Design review of an antibody Fv against a bacterial DUF2958 domain-containing protein

A tryptophan on a surface loop was the landmark of this site on a bacterial DUF2958 domain-containing protein. In the starting model, heavy chain (HC) loops gathered around its ring, while the light chain (LC) lay along a nearby strand. Every structure and binding outcome described here came from computational prediction, and none was measured.

Target sequence: MKLMTQEIRRLLPPLDSPAGQGGDAVAYAKYFTPDSSWSWWAVSFDGEDTFFGLVQGLETELGYFSLAELQSLRGPMGLAVERDLYWRPQPLREIAPDLFRRDPTERNPPGDHPARSPHVPNPT

Starting Fv: VH: EVQLVESGGGLVQPGGSLRLSCAASGFLFYMLTMNWVRQAPGKGLEWVGQIKSELKGYTTHYAESVKGRFTISRDDSKNSLYLQMNSLKTEDTAVYYCARNGRGSNSIGYWGQGTTVTVSS VL: DIVMTQTPLSLSVTPGQPASISCKSSQSLVAKYGRKFLNWVLQKPGQSPQRLIYEASFRSSGVPDRFSGSGSGTDFTLKISRVEAEDVGVYYCMQSYSSYTFGQGTKLEIK

The predicted pose of the binder on its target:
Amino acid sequence: MKLMTQEIRRLLPPLDSPAGQGGDAVAYAKYFTPDSSWSWWAVSFDGEDTFFGLVQGLETELGYFSLAELQSLRGPMGLAVERDLYWRPQPLREIAPDLFRRDPTERNPPGDHPARSPHVPNPT
Amino acid sequence: EVQLVESGGGLVQPGGSLRLSCAASGFLFYMLTMNWVRQAPGKGLEWVGQIKSELKGYTTHYAESVKGRFTISRDDSKNSLYLQMNSLKTEDTAVYYCARNGRGSNSIGYWGQGTTVTVSS
Amino acid sequence: DIVMTQTPLSLSVTPGQPASISCKSSQSLVAKYGRKFLNWVLQKPGQSPQRLIYEASFRSSGVPDRFSGSGSGTDFTLKISRVEAEDVGVYYCMQSYSSYTFGQGTKLEIK
């Protein structure tokens, strides 16, 4: 299965572009292990190998992950990483709301989110 | 559930050797960078070193204070991390923590309960 | 070796009041693509350390939103908007840019 397609490559902004967006950053692709509990949501890409996004297993955190490493990774039963073919782009806050709660004393950042983000139920 | 359980601590004389172990469970151990961190009695935290995943060549790095005396290794088939400590000094007396990096970050994301090493005459 | 300097080394705070801890590094912790290799760790009395903040400003899972991290270059700050009794312990900054090093720690106590 192809993890990187021309469509996904075109959608992913440069690696540093989501700086300051927090939970408003949009995940354009989801990868997962079919034989374990790991998931990766890609927000940005350096055009070569490095994604930035959300990494989930027993715990969920922001991080960087490699396309080449995802392509070579095998789960406990030897299954390769798959791409979620039904993934609809959505903000990180919809995926992991507890990570992106704002402190009530913090000023709201200025600026608007570009055009309407797709809505999907938060998978858990 | 993520667990890191250290063992092998004890009392040892200066110049002696000791091997610490850390049993990991609840995550894909082979994918993650593992660390040792220590804390001398009444003192702050000090990083000892790390070992990276097989995909990153099992590369090791050490703090200058332990380089040449301590060796970090891992056995991915046993989900185990090891610290071989040789030529021990009284200043090596500390609680030693097994610690895992975060997923996709260089931060230390999860810590064990620690095991105590006492180097004394 | 990157030296990490925390101020203050001790804080005594009335419950409900804010707290702020500064961490300065001897060299920039900002790398390629703007990554910030500065982390905050809390050690509560009698417990193992736990990660609070990574990449300067990302909260770890389960960390209350009254904790926030900021900064860039060599200057970083941890803020607690409203201190609670459970926040007592020693706070360490840690650089993960190269051979990891910790600050000296800041002991936070309730007044």

Numbering is sequential along each chain and follows no antibody scheme. Residues marked HC or LC belong to the binder. Each variant was built on, and compared with, the template, meaning the best design up to that point.

Glutamate in place of HC Tyr30, in CDR-H1, was predicted to be deleterious. The tyrosine had hydrogen-bonded to the backbone of target Arg74, and the variant could not be placed reliably. A shorter, charged side chain may have been unable to reproduce that bond.

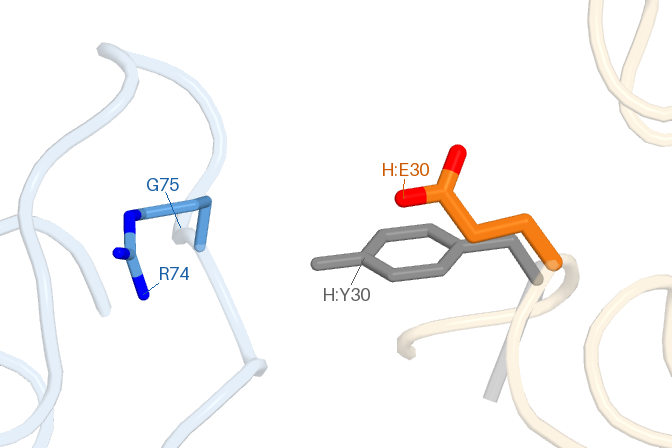
Glutamate (orange) in place of HC Tyr30 (gray), laid onto the template's pose, with target Arg74 and Gly75 (blue). Only one of the repeated predictions is pictured each time, with dashes for its possible hydrogen bonds; some don't hold up in repeat predictions, and the text doesn't count them.

Isoleucine in place of HC Leu55 in CDR-H2, together with arginine in place of HC Gly102 in CDR-H3, was predicted to be deleterious. The leucine had rested against target Glu69, and the glycine had grazed target Glu61. With no dependable pose, the effects of altered branching and added bulk could not be separated.

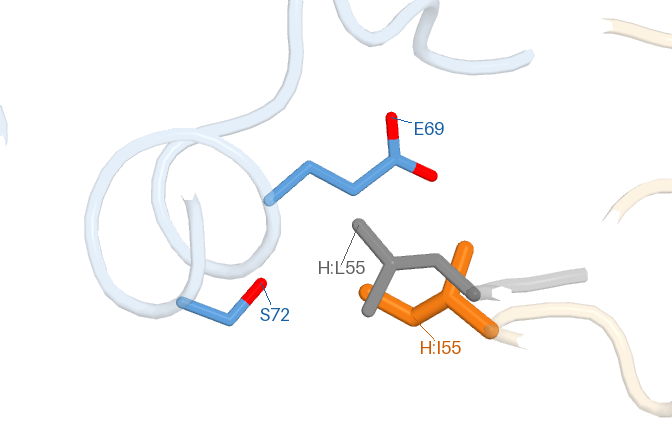
Isoleucine in place of HC Leu55, with target Glu69 and Ser72.

With phenylalanine in place of HC Gly104, in CDR-H3, the predicted effect was deleterious. The glycine had made a backbone-to-backbone hydrogen bond with Tyr64 on the target strand, and the variant's position was uncertain. So close an approach probably left too little room for a ring.

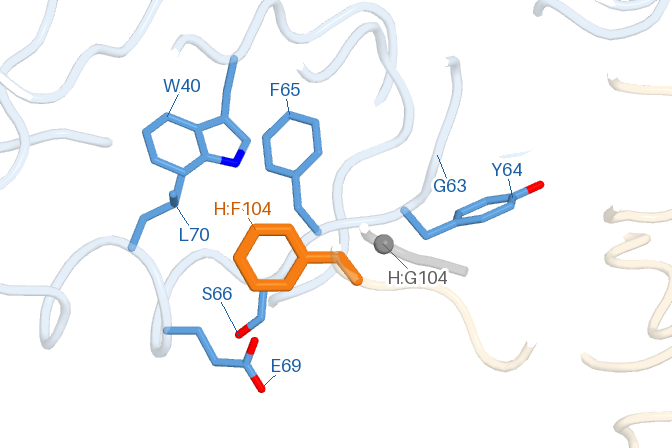
Phenylalanine in place of HC Gly104, with target residues including Trp40, Gly63 and Tyr64.

Proline in place of HC Asn106, in CDR-H3, was predicted to be beneficial and entered the template. Neither residue touched the target consistently, and HC Arg103 lost its packing against target Glu61, so the contacts did not explain the gain. Proline may have restrained the loop in a useful shape.

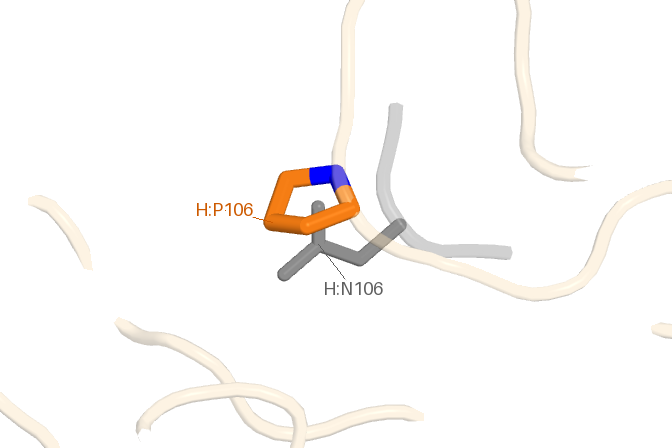
Proline in place of HC Asn106, with no target residue near enough to draw.

Arginine in place of LC Tyr54, a framework residue, was predicted to be strongly deleterious. The tyrosine had lain against target Leu62 and hydrogen-bonded to its backbone, whereas the variant found no convincing placement. A flexible cation was presumably a poor substitute for a hydroxyl held on a rigid ring.

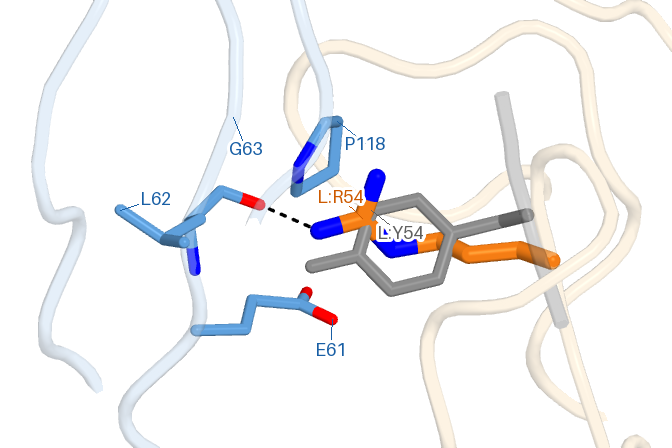
Arginine in place of LC Tyr54, with target Glu61, Leu62, Gly63 and Pro118.

A variant with isoleucine in place of HC Leu28, in CDR-H1, was predicted to be deleterious. Leucine had nestled against target Trp38 and Pro76, and the new complex was too uncertain to interpret. Since both side chains are hydrophobic and equal in size, shape seemed to matter against these rings.

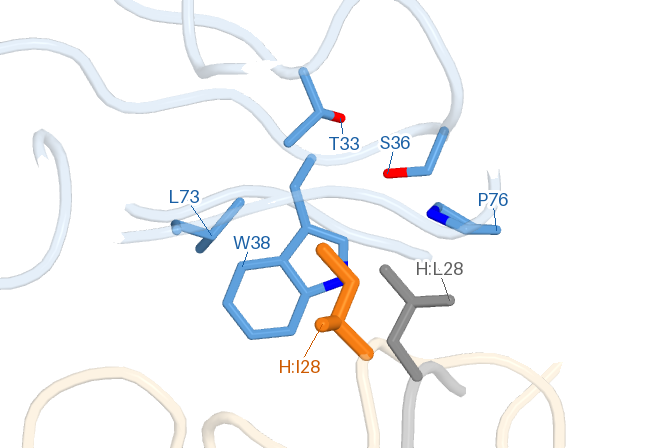
Isoleucine in place of HC Leu28, with target residues including Trp38, Leu73 and Pro76.

For leucine in place of LC Arg35, in CDR-L1, the prediction was strongly deleterious. Arginine had leaned on target Tyr64, and no trustworthy pose emerged without it. Its long reach and flat, charged tip may have suited the aromatic ring in a way leucine could not.

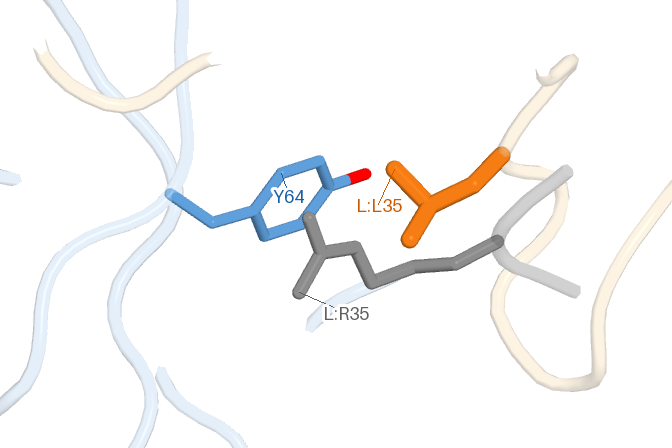
Leucine in place of LC Arg35, with target Tyr64.

Alanine in place of HC Gly104 was predicted to be beneficial, and the swap was kept. In a shifted pose, alanine preserved the backbone bond to target Tyr64, added one from its backbone to target Glu61, and fitted against target Val55 and Gly63. Read alongside the phenylalanine result, this suggested a hollow with room for a methyl group but not a ring.

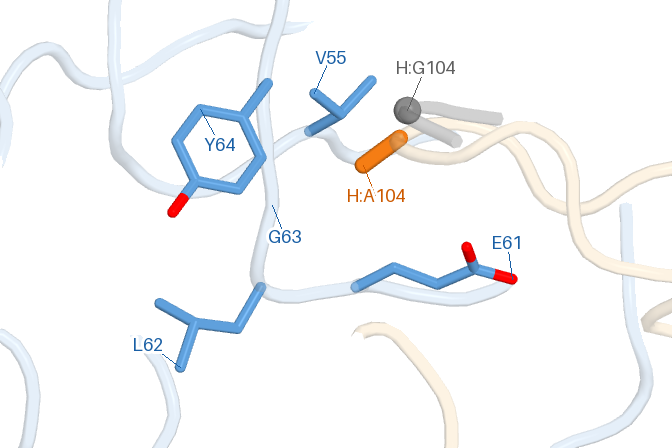
Alanine in place of HC Gly104, with target Val55 and Glu61 through Tyr64.

Lysine in place of HC Leu28 was predicted to be strongly deleterious. Like the leucine, it touched target Trp38, but the Fv adopted a different pose. A charge beside this nonpolar patch may have been costly, and the isoleucine result likewise pointed to a preference for leucine itself.

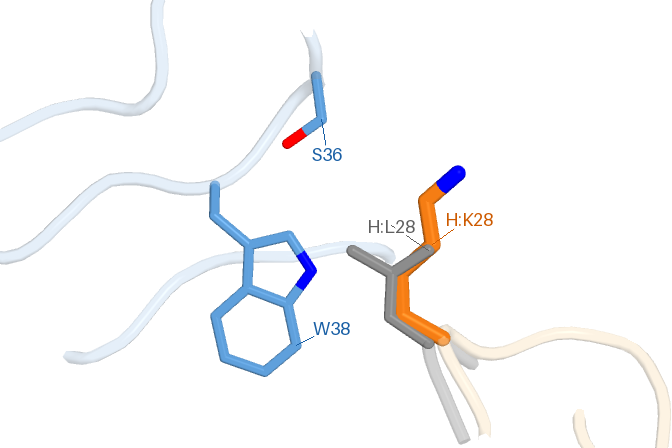
Lysine in place of HC Leu28, with target Ser36 and Trp38.

Phenylalanine in place of LC Tyr54 was predicted to be strongly deleterious. The template had a hydrogen bond from this position to the backbone of target Leu62, while the variant's pose was unresolved. Because the swap removed only the hydroxyl, that bond looked important.

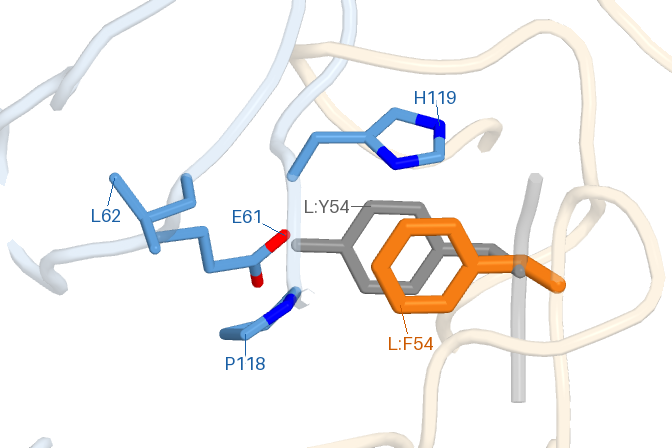
Phenylalanine in place of LC Tyr54, with target Glu61, Leu62, Pro118 and His119.

Putting isoleucine in place of HC Met31, in CDR-H1, was predicted to be deleterious. Both residues met target Trp38 and Leu73, although the pose shifted and HC Val2 reached target Leu58. These contacts offered no clear cause, but unbranched methionine may have adapted better to the patch.

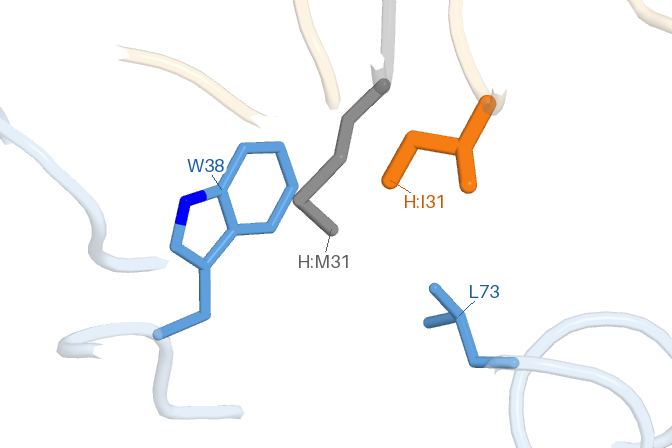
Isoleucine in place of HC Met31, with target Trp38 and Leu73.

Proline in place of HC Arg103, in CDR-H3, was predicted to be beneficial and was carried forward. Proline retained packing with target Trp38, Val55, Glu59 and Glu61, but gave up contact with target Gly57 and the hydrogen bonds to Glu59 and Glu61. As the pose shifted, HC Val2 met target Leu58, HC Met31 reached target Trp40, and the HC Ser105 backbone bonded to target Glu61, while LC Tyr33 left target Asp46. A compact, rigid ring against the tryptophan and valine apparently outweighed the lost bonds.

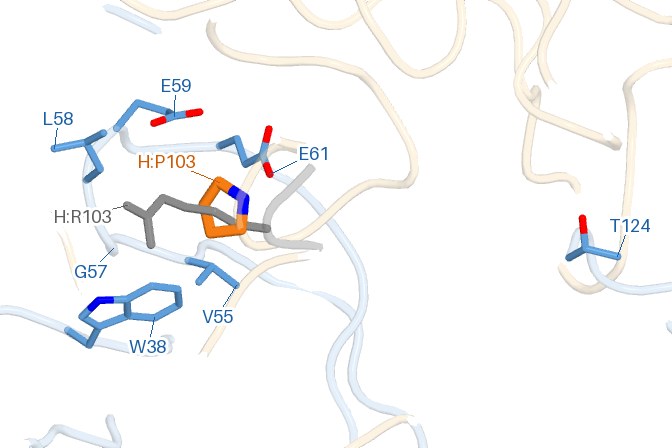
Proline in place of HC Arg103, with target residues including Trp38, Val55, Glu59 and Glu61.

With valine in place of LC Phe37, in CDR-L1, the variant was predicted to be strongly deleterious. Neither side chain made lasting contact with the target, yet the pose moved. HC Ala104 lost its backbone bond to target Tyr64 and LC Phe58 left target Phe52, although LC Arg82 gained a salt bridge to target Asp103. The larger ring may have supported the binding loops from behind.

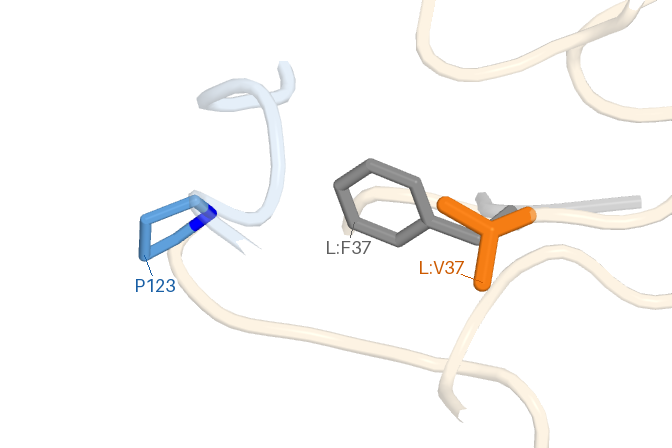
Valine in place of LC Phe37, with target Pro123.

Phenylalanine in place of LC Tyr54, now on the template carrying HC Pro103, was predicted to be strongly deleterious. The ring still lay against target Glu61, but the bond to the target Leu62 backbone vanished, as did one between HC Ser105 and target Glu61. This strengthened the inference that the hydroxyl mattered.

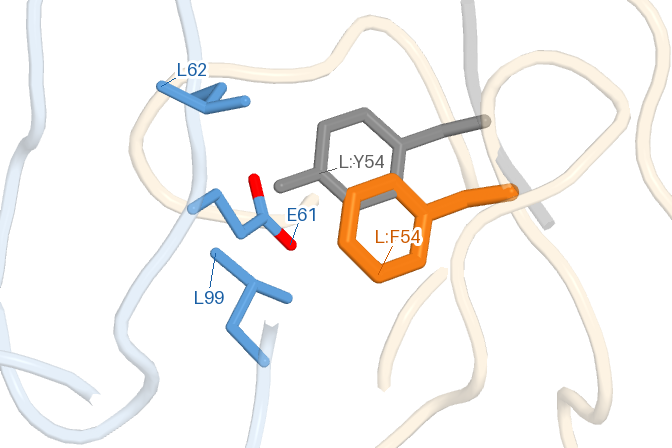
Phenylalanine in place of LC Tyr54, with target Glu61, Leu62 and Leu99.

Glycine in place of HC Tyr58 in CDR-H2, combined with asparagine in place of LC Gly34 in CDR-L1, was predicted to be beneficial, and both joined the template. HC position 58 had no stable target contact before or after, while the asparagine newly brushed target Ala115, Arg116 and Ser117. HC Leu55 and Lys56 gained packing against target Glu69, as did LC Tyr54 against target Leu62. Meanwhile HC Pro103 left target Glu59, and HC Ser105 lost its bonds to target Glu61. The benefit may have been indirect, and neither swap could be credited alone.

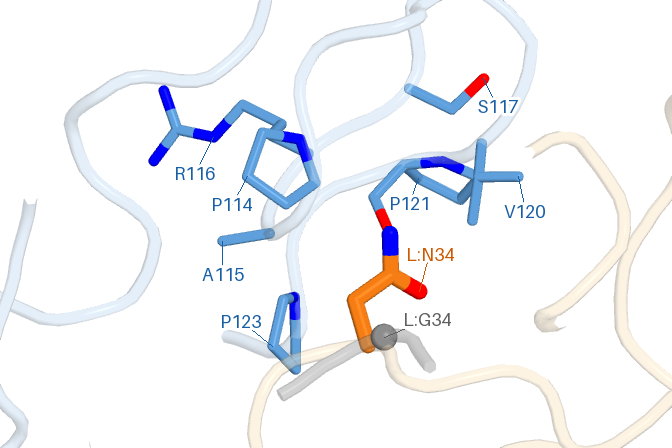
Asparagine in place of LC Gly34, with target residues including Ala115, Arg116 and Ser117.

Asparagine in place of LC Glu55, with alanine in place of LC Ser61, both in CDR-L2, was predicted to be deleterious. Glutamate had sat against target Tyr64, which the shorter asparagine only skimmed. Alanine, like serine, made glancing contact with target Glu59, Thr60 and Leu99. Target Glu61 regained a bond with HC Ser105 and packing with LC Tyr54. Looser contact with target Tyr64 was a plausible cause, though the swaps were not tried separately.

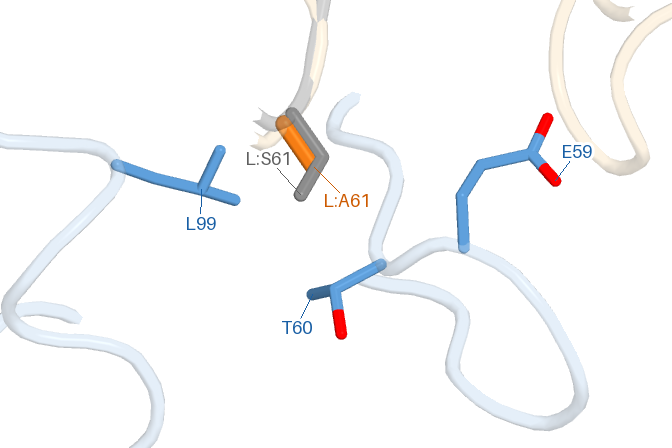
Alanine in place of LC Ser61, with target Glu59, Thr60 and Leu99.

The best design overall carried HC Gly58, Pro103, Ala104 and Pro106, plus LC Asn34. Together these swaps were predicted to be strongly beneficial relative to the start, and the interface was modelled with confidence.

Final Fv: VH: EVQLVESGGGLVQPGGSLRLSCAASGFLFYMLTMNWVRQAPGKGLEWVGQIKSELKGGTTHYAESVKGRFTISRDDSKNSLYLQMNSLKTEDTAVYYCARNGPASPSIGYWGQGTTVTVSS VL: DIVMTQTPLSLSVTPGQPASISCKSSQSLVAKYNRKFLNWVLQKPGQSPQRLIYEASFRSSGVPDRFSGSGSGTDFTLKISRVEAEDVGVYYCMQSYSSYTFGQGTKLEIK

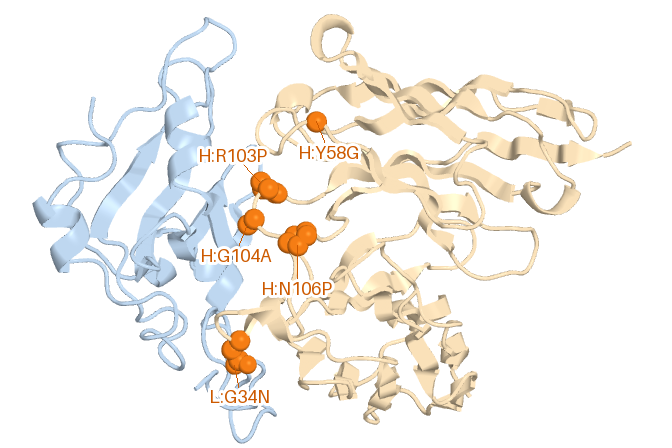
The whole final complex, with the target pale blue, the binder pale orange and side chains that differ from the start as orange spheres.

The predictions favored a close nonpolar fit around target Trp38, supplied by leucine at HC 28, methionine at HC 31 and proline at HC 103. Along the target strand from Glu61 to Tyr64, they favored a small alanine at HC 104 with its backbone bonds, a tyrosine hydroxyl at LC 54, and arginine at LC 35, perhaps helped by glutamate at LC 55. Behind the interface, they preferred proline at HC 106 and phenylalanine at LC 37. Modelled salt bridges linked HC Lys56, HC Arg100, LC Arg51 and LC Arg82 to target Glu69, Glu59, Glu61 and Asp103, respectively, though no swap tested them. The predictions argued against isoleucine at HC 28 or 31, lysine at HC 28, glutamate at HC 30, a bulky ring at HC 104 and, most consistently, any loss of the LC Tyr54 hydroxyl.